# Fitting a helical minibinder to a HIT family protein

The target was a HIT (histidine triad) family protein from a Candidatus Parcubacteria bacterium.

Target sequence, possibly a single domain: MNQNDNNKETHDQDNIEANCLFCKVLRSETPSTKVYEDDETLAFLNIFPHTRGHMLIIPKNHHENIYSTPVETWCRMNITAQKITIAMKNALSADGVNLLMNNESSAGQVIFHTHIHIIPRYNDFTEEKYTYAENETDELAKELKEVL

Starting binder, 93 residues: MSKSIKELKKELKELFEKYLKQPDSLYEVIDAIGMMVLAFINFYVKEKGKDLEELKKEFVEMFDDLIEILEEKGLKGVEKHAKKVKNYIKKLN

Predicted complex (target, then binder):
């Protein structure tokens, strides 16, 4: 038998990861523009950005949000976040950068895979969300990778 | 992944409706919906041979419904954003 209890827990985890949007990004099951990747983290462009260069940083292992994220994973994500933030200044001439994380629905979390938004800001002070031109994300990723 | 288009549209509308009282969160909701639609389209065109234009039409119609709700509630910033996501889907090749 005699591990069927473990099979139920494993089956539930497989369903969570199969349906998770960011797990699909990690498996390349949906288009994404990846900017930085190491053994534990991925940084990729938000295709519907607030500003030009808006990125998401995710752990490669699925964790729901900060409450369930192992401290080592959290530390690794922040190392990546610092690298991306510096790249925003160096490659995109960002005038400022927001680091934002929403935990639980009441705080606006919608995708339950731990992620940090890195949002560059520019002194044009526009309220309009940015729209990429065709092929712009590939060129932007190239620029960012040169300083990473 | 084997979810029908009807099931997905229902789930996405329910997700949208959950956040109607949190307008600042609706931007992330619209983004998530857009990305889930893109993932669905990619799977069904690539793996099941579904017609891309039929899938685009179905999801553009869904976004039109969401946009109508946003218009009725006076949520102009989110409405403009939802139109951008709709147009991205409409222009897929």
């Amino acid at each position: 038998m005699n591990q069927n209890d473990n099979n139920k827990e494993t089956h539930d985890q497989d369903n969570i990861e199969a349906n998770c949007l960011f797990c699909k990004v990690l498996r390349s099951e949906t288009p994404s523009t990846k900017v930085y990747e190491d053994d534990e983290t991925l940084a990729f462009l938000n295709i519907f950005p607030h500003t030009r260069g808006h990125m998401l940083i995710i752990p490669k292992n699925h964790h729901e949000n900060i409450y369930s994220t192992p401290v080592e994973t959290w530390c690794r994500m922040n190392i990546t976040a610092q690298k991306i933030t510096i790249a925003m200044k160096n490659a995109l001439s960002a005038d400022g950068v927001n680091l934002l994380m929403n935990n639980e629905s009441s705080a606006g979390q919608v995708i339950f895979h731990t992620h940090i938004h890195i949002i560059p800001r520019y002194n044009d002070f526009t309220e309009e969300k940015y729209t990429y031109a065709e092929n712009e994300t590939d060129e932007l990723a190239k620029e960012l990778k040169e300083v990473l | 992944m084997s979810k029908s288009i009807k099931e997905l549209k229902k789930e996405l509308k329910e997700l949208f409706e959950k956040y109607l009282k949190q307008p600042d969160s609706l931007y992330e909701v619209i983004d998530a919906i857009g990305m889930m639609v893109l993932a669905f389209i990619n799977f069904y065109v690539k793996e099941k041979g579904k017609d891309l234009e039929e899938l685009k039409k179905e999801f553009v119609e869904m976004f039109d419904d969401l946009i109508e709700i946003l218009e009725e509630k006076g949520l102009k910033g989110v409405e403009k954003h939802a139109k951008k996501v709709k147009n991205y889907i409409k222009k897929l090749n």

The site consisted mostly of loops. Target I47 and F48 formed one hydrophobic patch and V110 and I111 another, with L21, the E29 to P31 loop and K129 around them. The binder faced it with helices 1, 2 and 4. All structures and binding effects here were computed by a model, not measured.

## Helix 2 across the site

The first design, G34R, was predicted to be very harmful. Binder G34 had only grazed target F48, and with arginine the model found no reliable binding pose. There was probably too little room for a long, charged side chain.

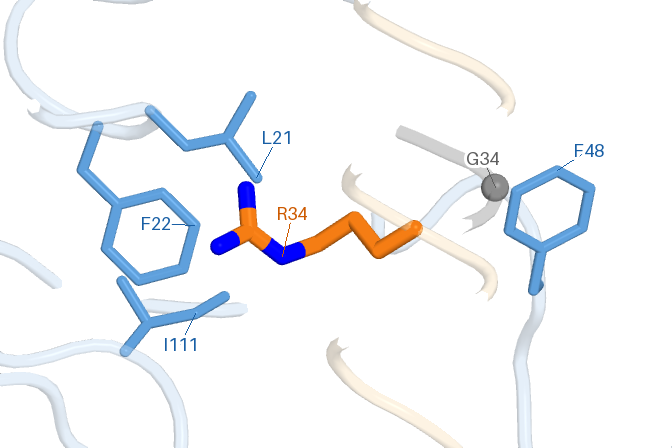
G34R overlaid on the earlier pose near target L21, F22, F48 and I111, with the old side chain gray, the new one orange and target residues blue. In every panel, a dashed line is a polar contact in that particular model; the discussion ignores those that don't recur across predictions.

G34L with H81N was strongly disfavored by the calculation. The leucine reached target I47 and F48, but binder D31, M35 and L38 all lost F48, as though wedged away from it. Binder N81 lay against target K129 as the histidine had.

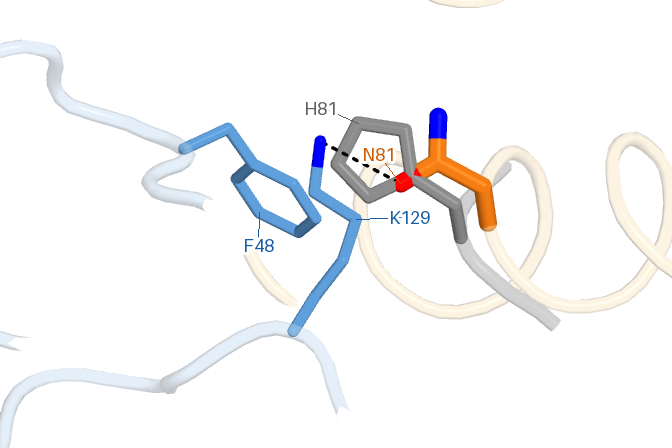
H81N with target F48 and K129.

N42L was predicted to bind worse. The asparagine had hydrogen-bonded to the backbone of target E29 while resting on P31. Leucine kept the P31 contact but could not supply the bond, a likely cost, and binder L38 also slipped off target F48.

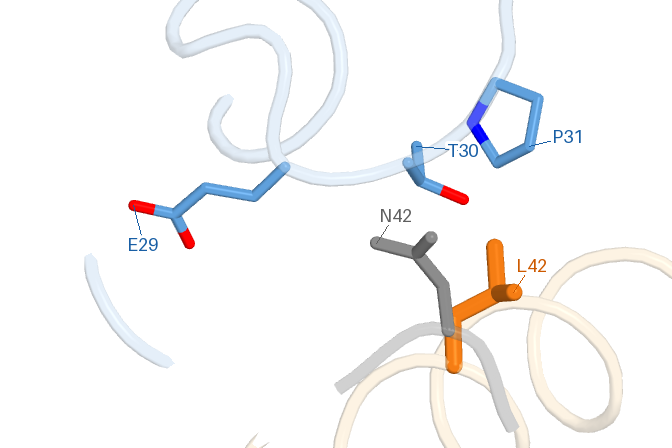
N42L beside target E29, T30 and P31.

The calculation heavily disfavored E28P. The glutamate had hydrogen-bonded to target N102 and H115 and leaned on V110, whereas the variant had no dependable pose. Proline cannot make those bonds and may also have distorted the helix.

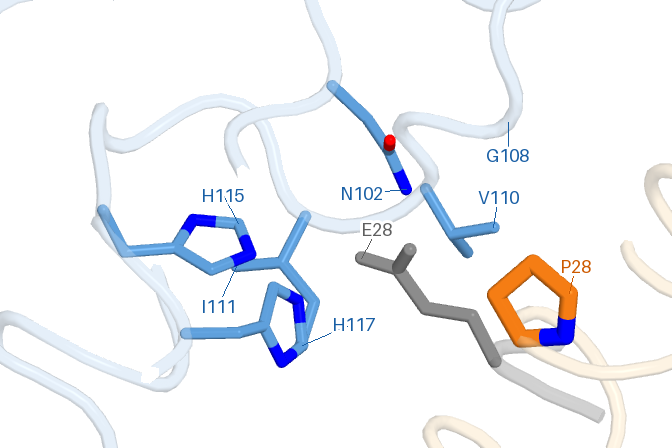
E28P near target N102, V110, H115 and H117.

Together, L15M and D31L were predicted to be harmful. Binder position 15 lost its hold on target V110. Leucine 31 touched target N46 and F48 but gave up the aspartate's salt bridge to K129. Either loss could have mattered.

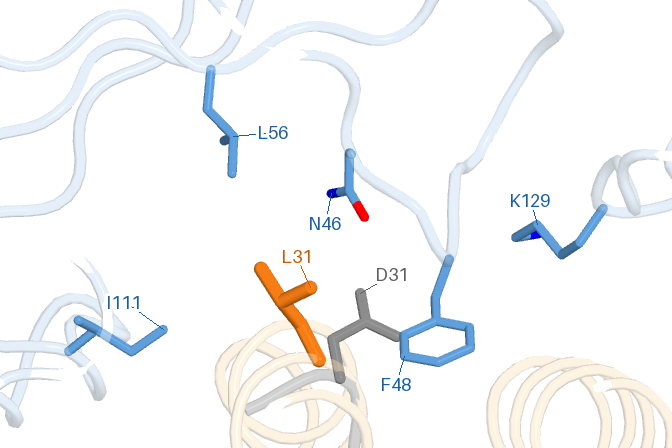
D31L with target N46, F48 and K129.

The design pairing Y27F with E28V was predicted to bind far worse. Binder Y27 had rested on target K129 and E28 had bonded to target N102 and H115. Both edits removed polar groups, but with no trustworthy pose their effects could not be separated.

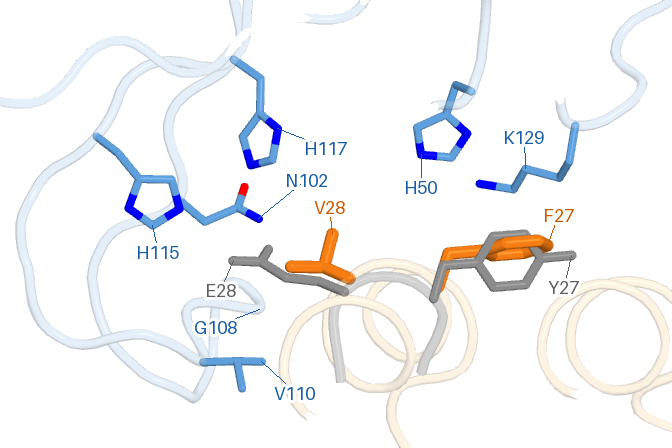
Y27F and E28V near target N102, V110, H115 and K129.

## Helix 2 and the target's L21 and T30

A39S was predicted to be helpful. Alanine had barely reached target L21 and T30, while serine sat against T30 and hydrogen-bonded to it. A small hydroxyl apparently suited this polar edge. The edit was carried forward in the new best design so far.

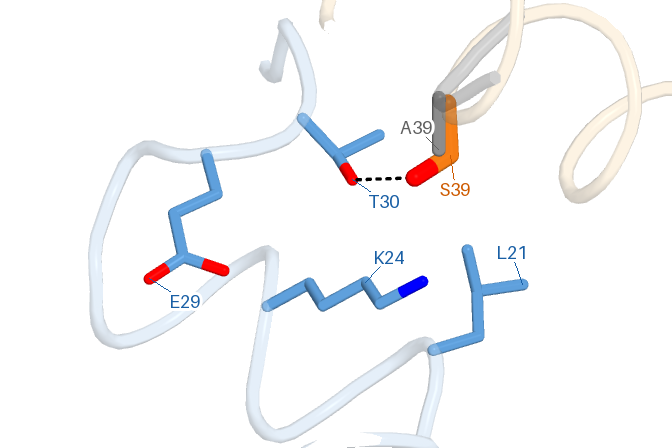
A39S beside target L21, K24, E29 and T30.

## Helix 2 between the hydrophobic patches

S25N with E28I was strongly disfavored by the calculation relative to the serine-bearing design. Binder S25 had brushed target G108, and E28 had bonded to target N102. No reliable pose emerged, echoing the earlier replacements of E28, though S25N may have contributed.

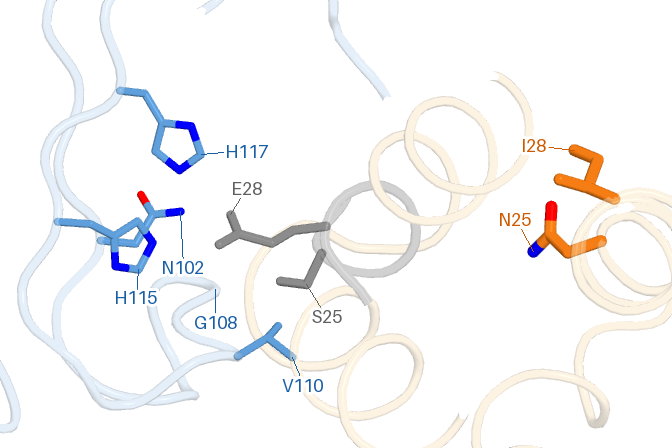
S25N and E28I overlaid on the earlier pose near target N102, G108 and V110.

G34L on its own was predicted to bind much worse. Leucine pressed on target F48, and binder D31, M35 and L38 again lost that ring. New contacts elsewhere, including binder M35 with target F22, did not compensate. Glycine's value seemed to be the space it left for F48.

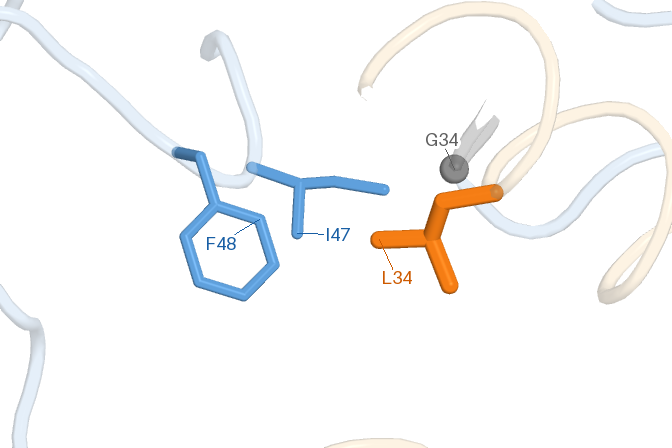
G34L with target I47 and F48.

M36E was predicted to be harmless but no real gain, and was not kept. Methionine had skimmed target L21, while glutamate packed against it and formed a salt bridge with target K24. Binder L15 and A32 lost target V110, however, perhaps canceling the benefit.

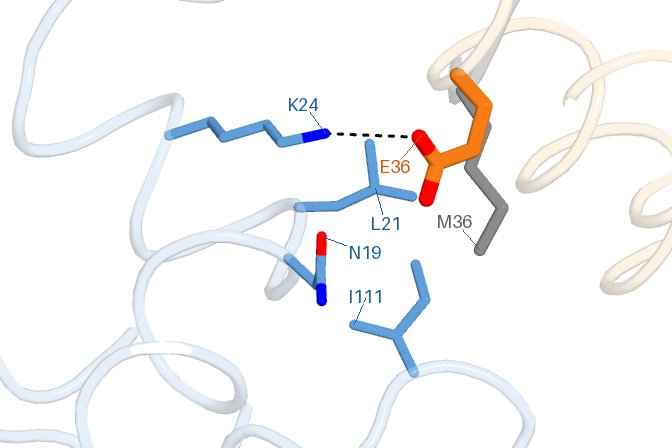
M36E near target N19, L21 and K24.

## The flanking helices and their helix 2 neighbors

Combining V29F and Y88L was predicted to be very harmful. Binder F29 still touched target V110, but binder L15 lost it and Y19 stopped packing on target S105, suggesting crowding. The shorter L88 kept target F48 but missed I47. Either edit could have been responsible.

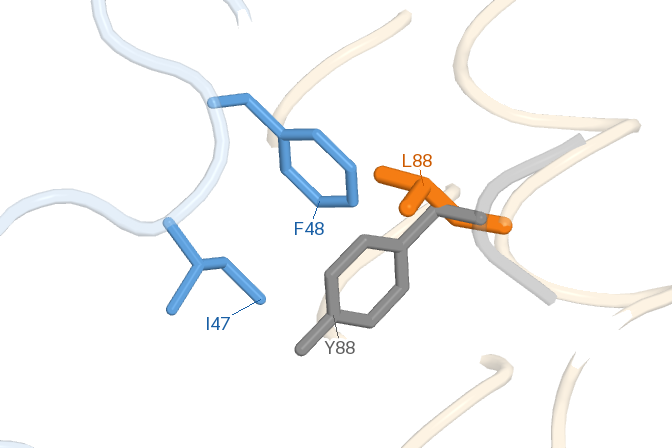
Y88L with target I47 and F48.

Y19E was predicted to bind far worse. This helix 1 tyrosine had covered target S105 and V110 and hydrogen-bonded to the Q109 backbone. Glutamate only grazed S105, and binder Q22 lost its bond to that residue's backbone. The loop appeared to suit a broad ring with a polar tip.

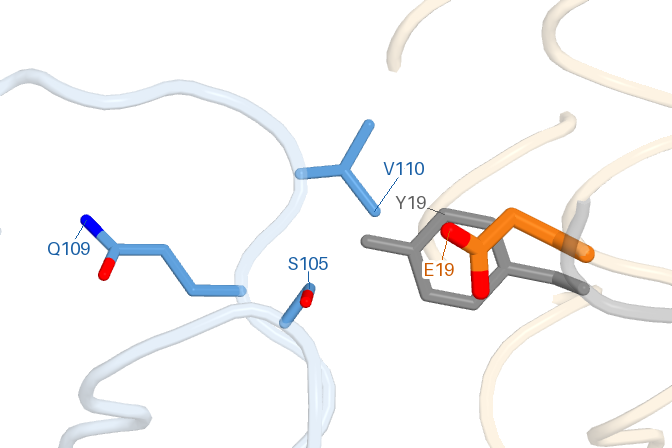
Y19E beside target S105, Q109 and V110.

The calculation strongly disfavored E28A with D31N, and the model could not place this design reliably. The edits removed the group that had bonded to target N102 and the charge that had paired with target K129. Both losses were plausible causes.

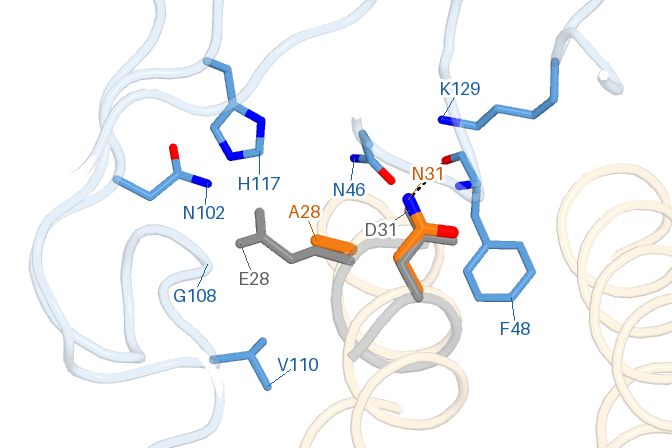
E28A and D31N near target F48, N102, V110 and K129.

D31E with M35L was predicted to be harmful. Glutamate kept target F48 and the K129 salt bridge, and leucine kept target L21 and F48. Elsewhere, binder K80 lost its salt bridge to target E128, H81 its bond to K129, and A32 its contact with V110. The new shapes may have shifted the fit.

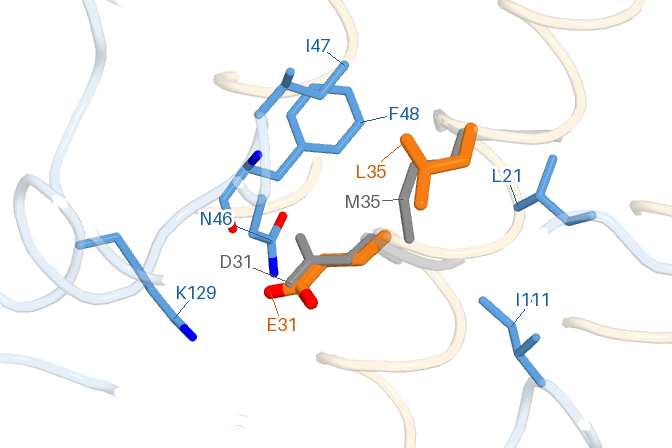
D31E and M35L with target L21, F48 and K129.

V85L, in helix 4, was predicted to bind much worse. Both side chains touched target F48, and binder L38 even gained target I47, so the contacts did not explain the result. Extra bulk beside F48 was one possibility.

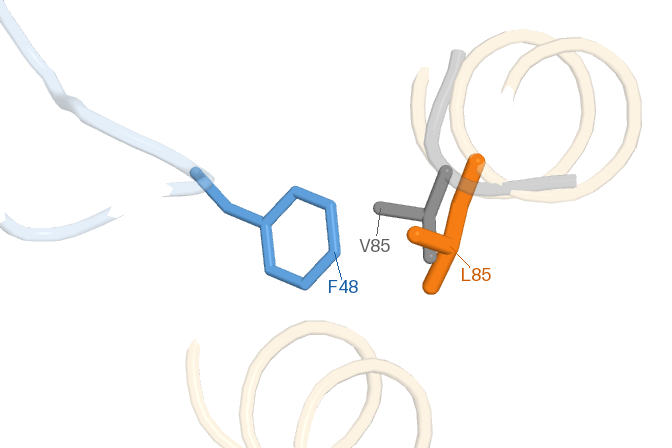
V85L beside target F48.

## Around the target's V110 loop

V29A with F43Y was favored by the calculation and became the best design so far. Alanine barely met target V110, where valine had packed, and neither residue at binder position 43 made steady target contact. Binder E28 also lost its bond to target N102. These changes did not account for the gain, and neither edit could be credited alone.

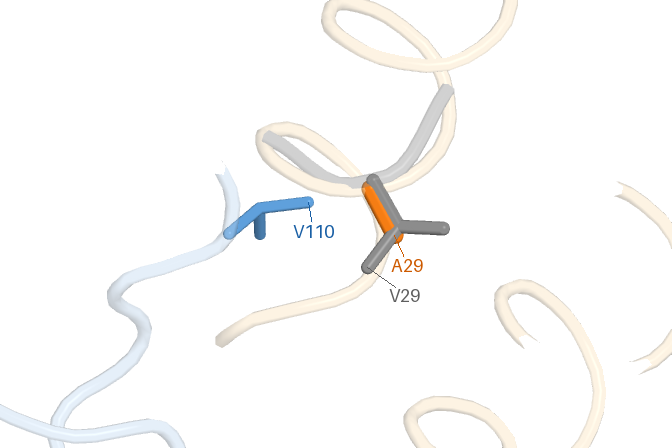
V29A beside target V110.

Added to that design, Y19F and S39T were predicted to be harmful. Phenylalanine still covered target S105 and V110 but lacked the hydroxyl that had bonded to the Q109 backbone. Threonine kept the bond to target T30 and also touched E29, while binder D31 lost its salt bridge to target K129. The missing bonds may have outweighed the added packing.

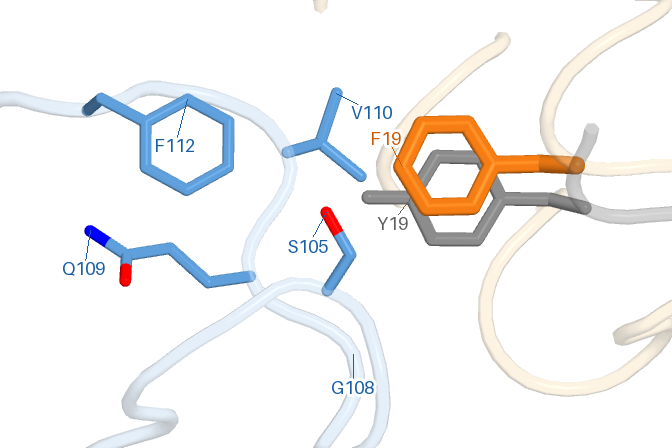
Y19F with target S105, Q109, V110 and F112.

## What the target wants

The best design overall carried V29A, A39S and F43Y and was predicted to bind far better than the start.

Final sequence: MSKSIKELKKELKELFEKYLKQPDSLYEAIDAIGMMVLSFINYYVKEKGKDLEELKKEFVEMFDDLIEILEEKGLKGVEKHAKKVKNYIKKLN

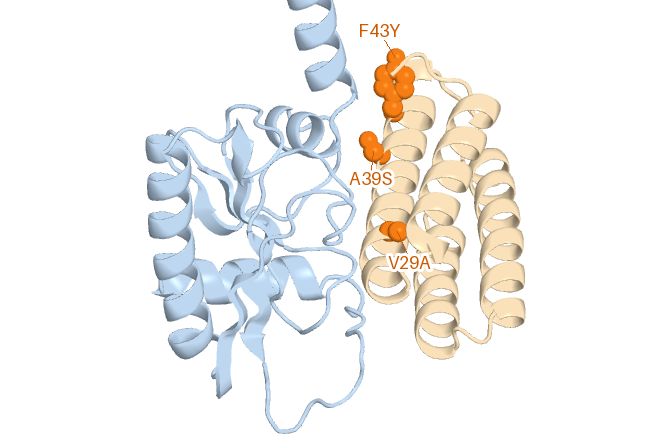
The final complex, with the target pale blue, the binder pale orange and side chains that differ from the start as orange spheres.

The predictions favored a close, uncrowded fit around target F48, made by binder D31, M35, L38, V85 and Y88. They favored leaving glycine at 34 and valine at 85, where every larger residue tried fared much worse. Against target V110, they favored binder L15, A32 and a tyrosine at 19, whose hydroxyl reached the Q109 backbone. Alanine at 29 did well, though it was tried only alongside Y43.

At the edges, the calculation preferred well-placed polar groups on the binder: serine at 39 for target T30, asparagine at 42 for the target E29 backbone, and aspartate at 31 for target K129. Glutamate at binder 28 looked worth keeping, since every design that replaced it lacked a reliable pose, although its hydrogen bonds were absent from the final model and only proline was tried alone. Overall, the predictions argued against adding bulk near F48 or trading these polar side chains for hydrophobic ones, even when that created new contacts.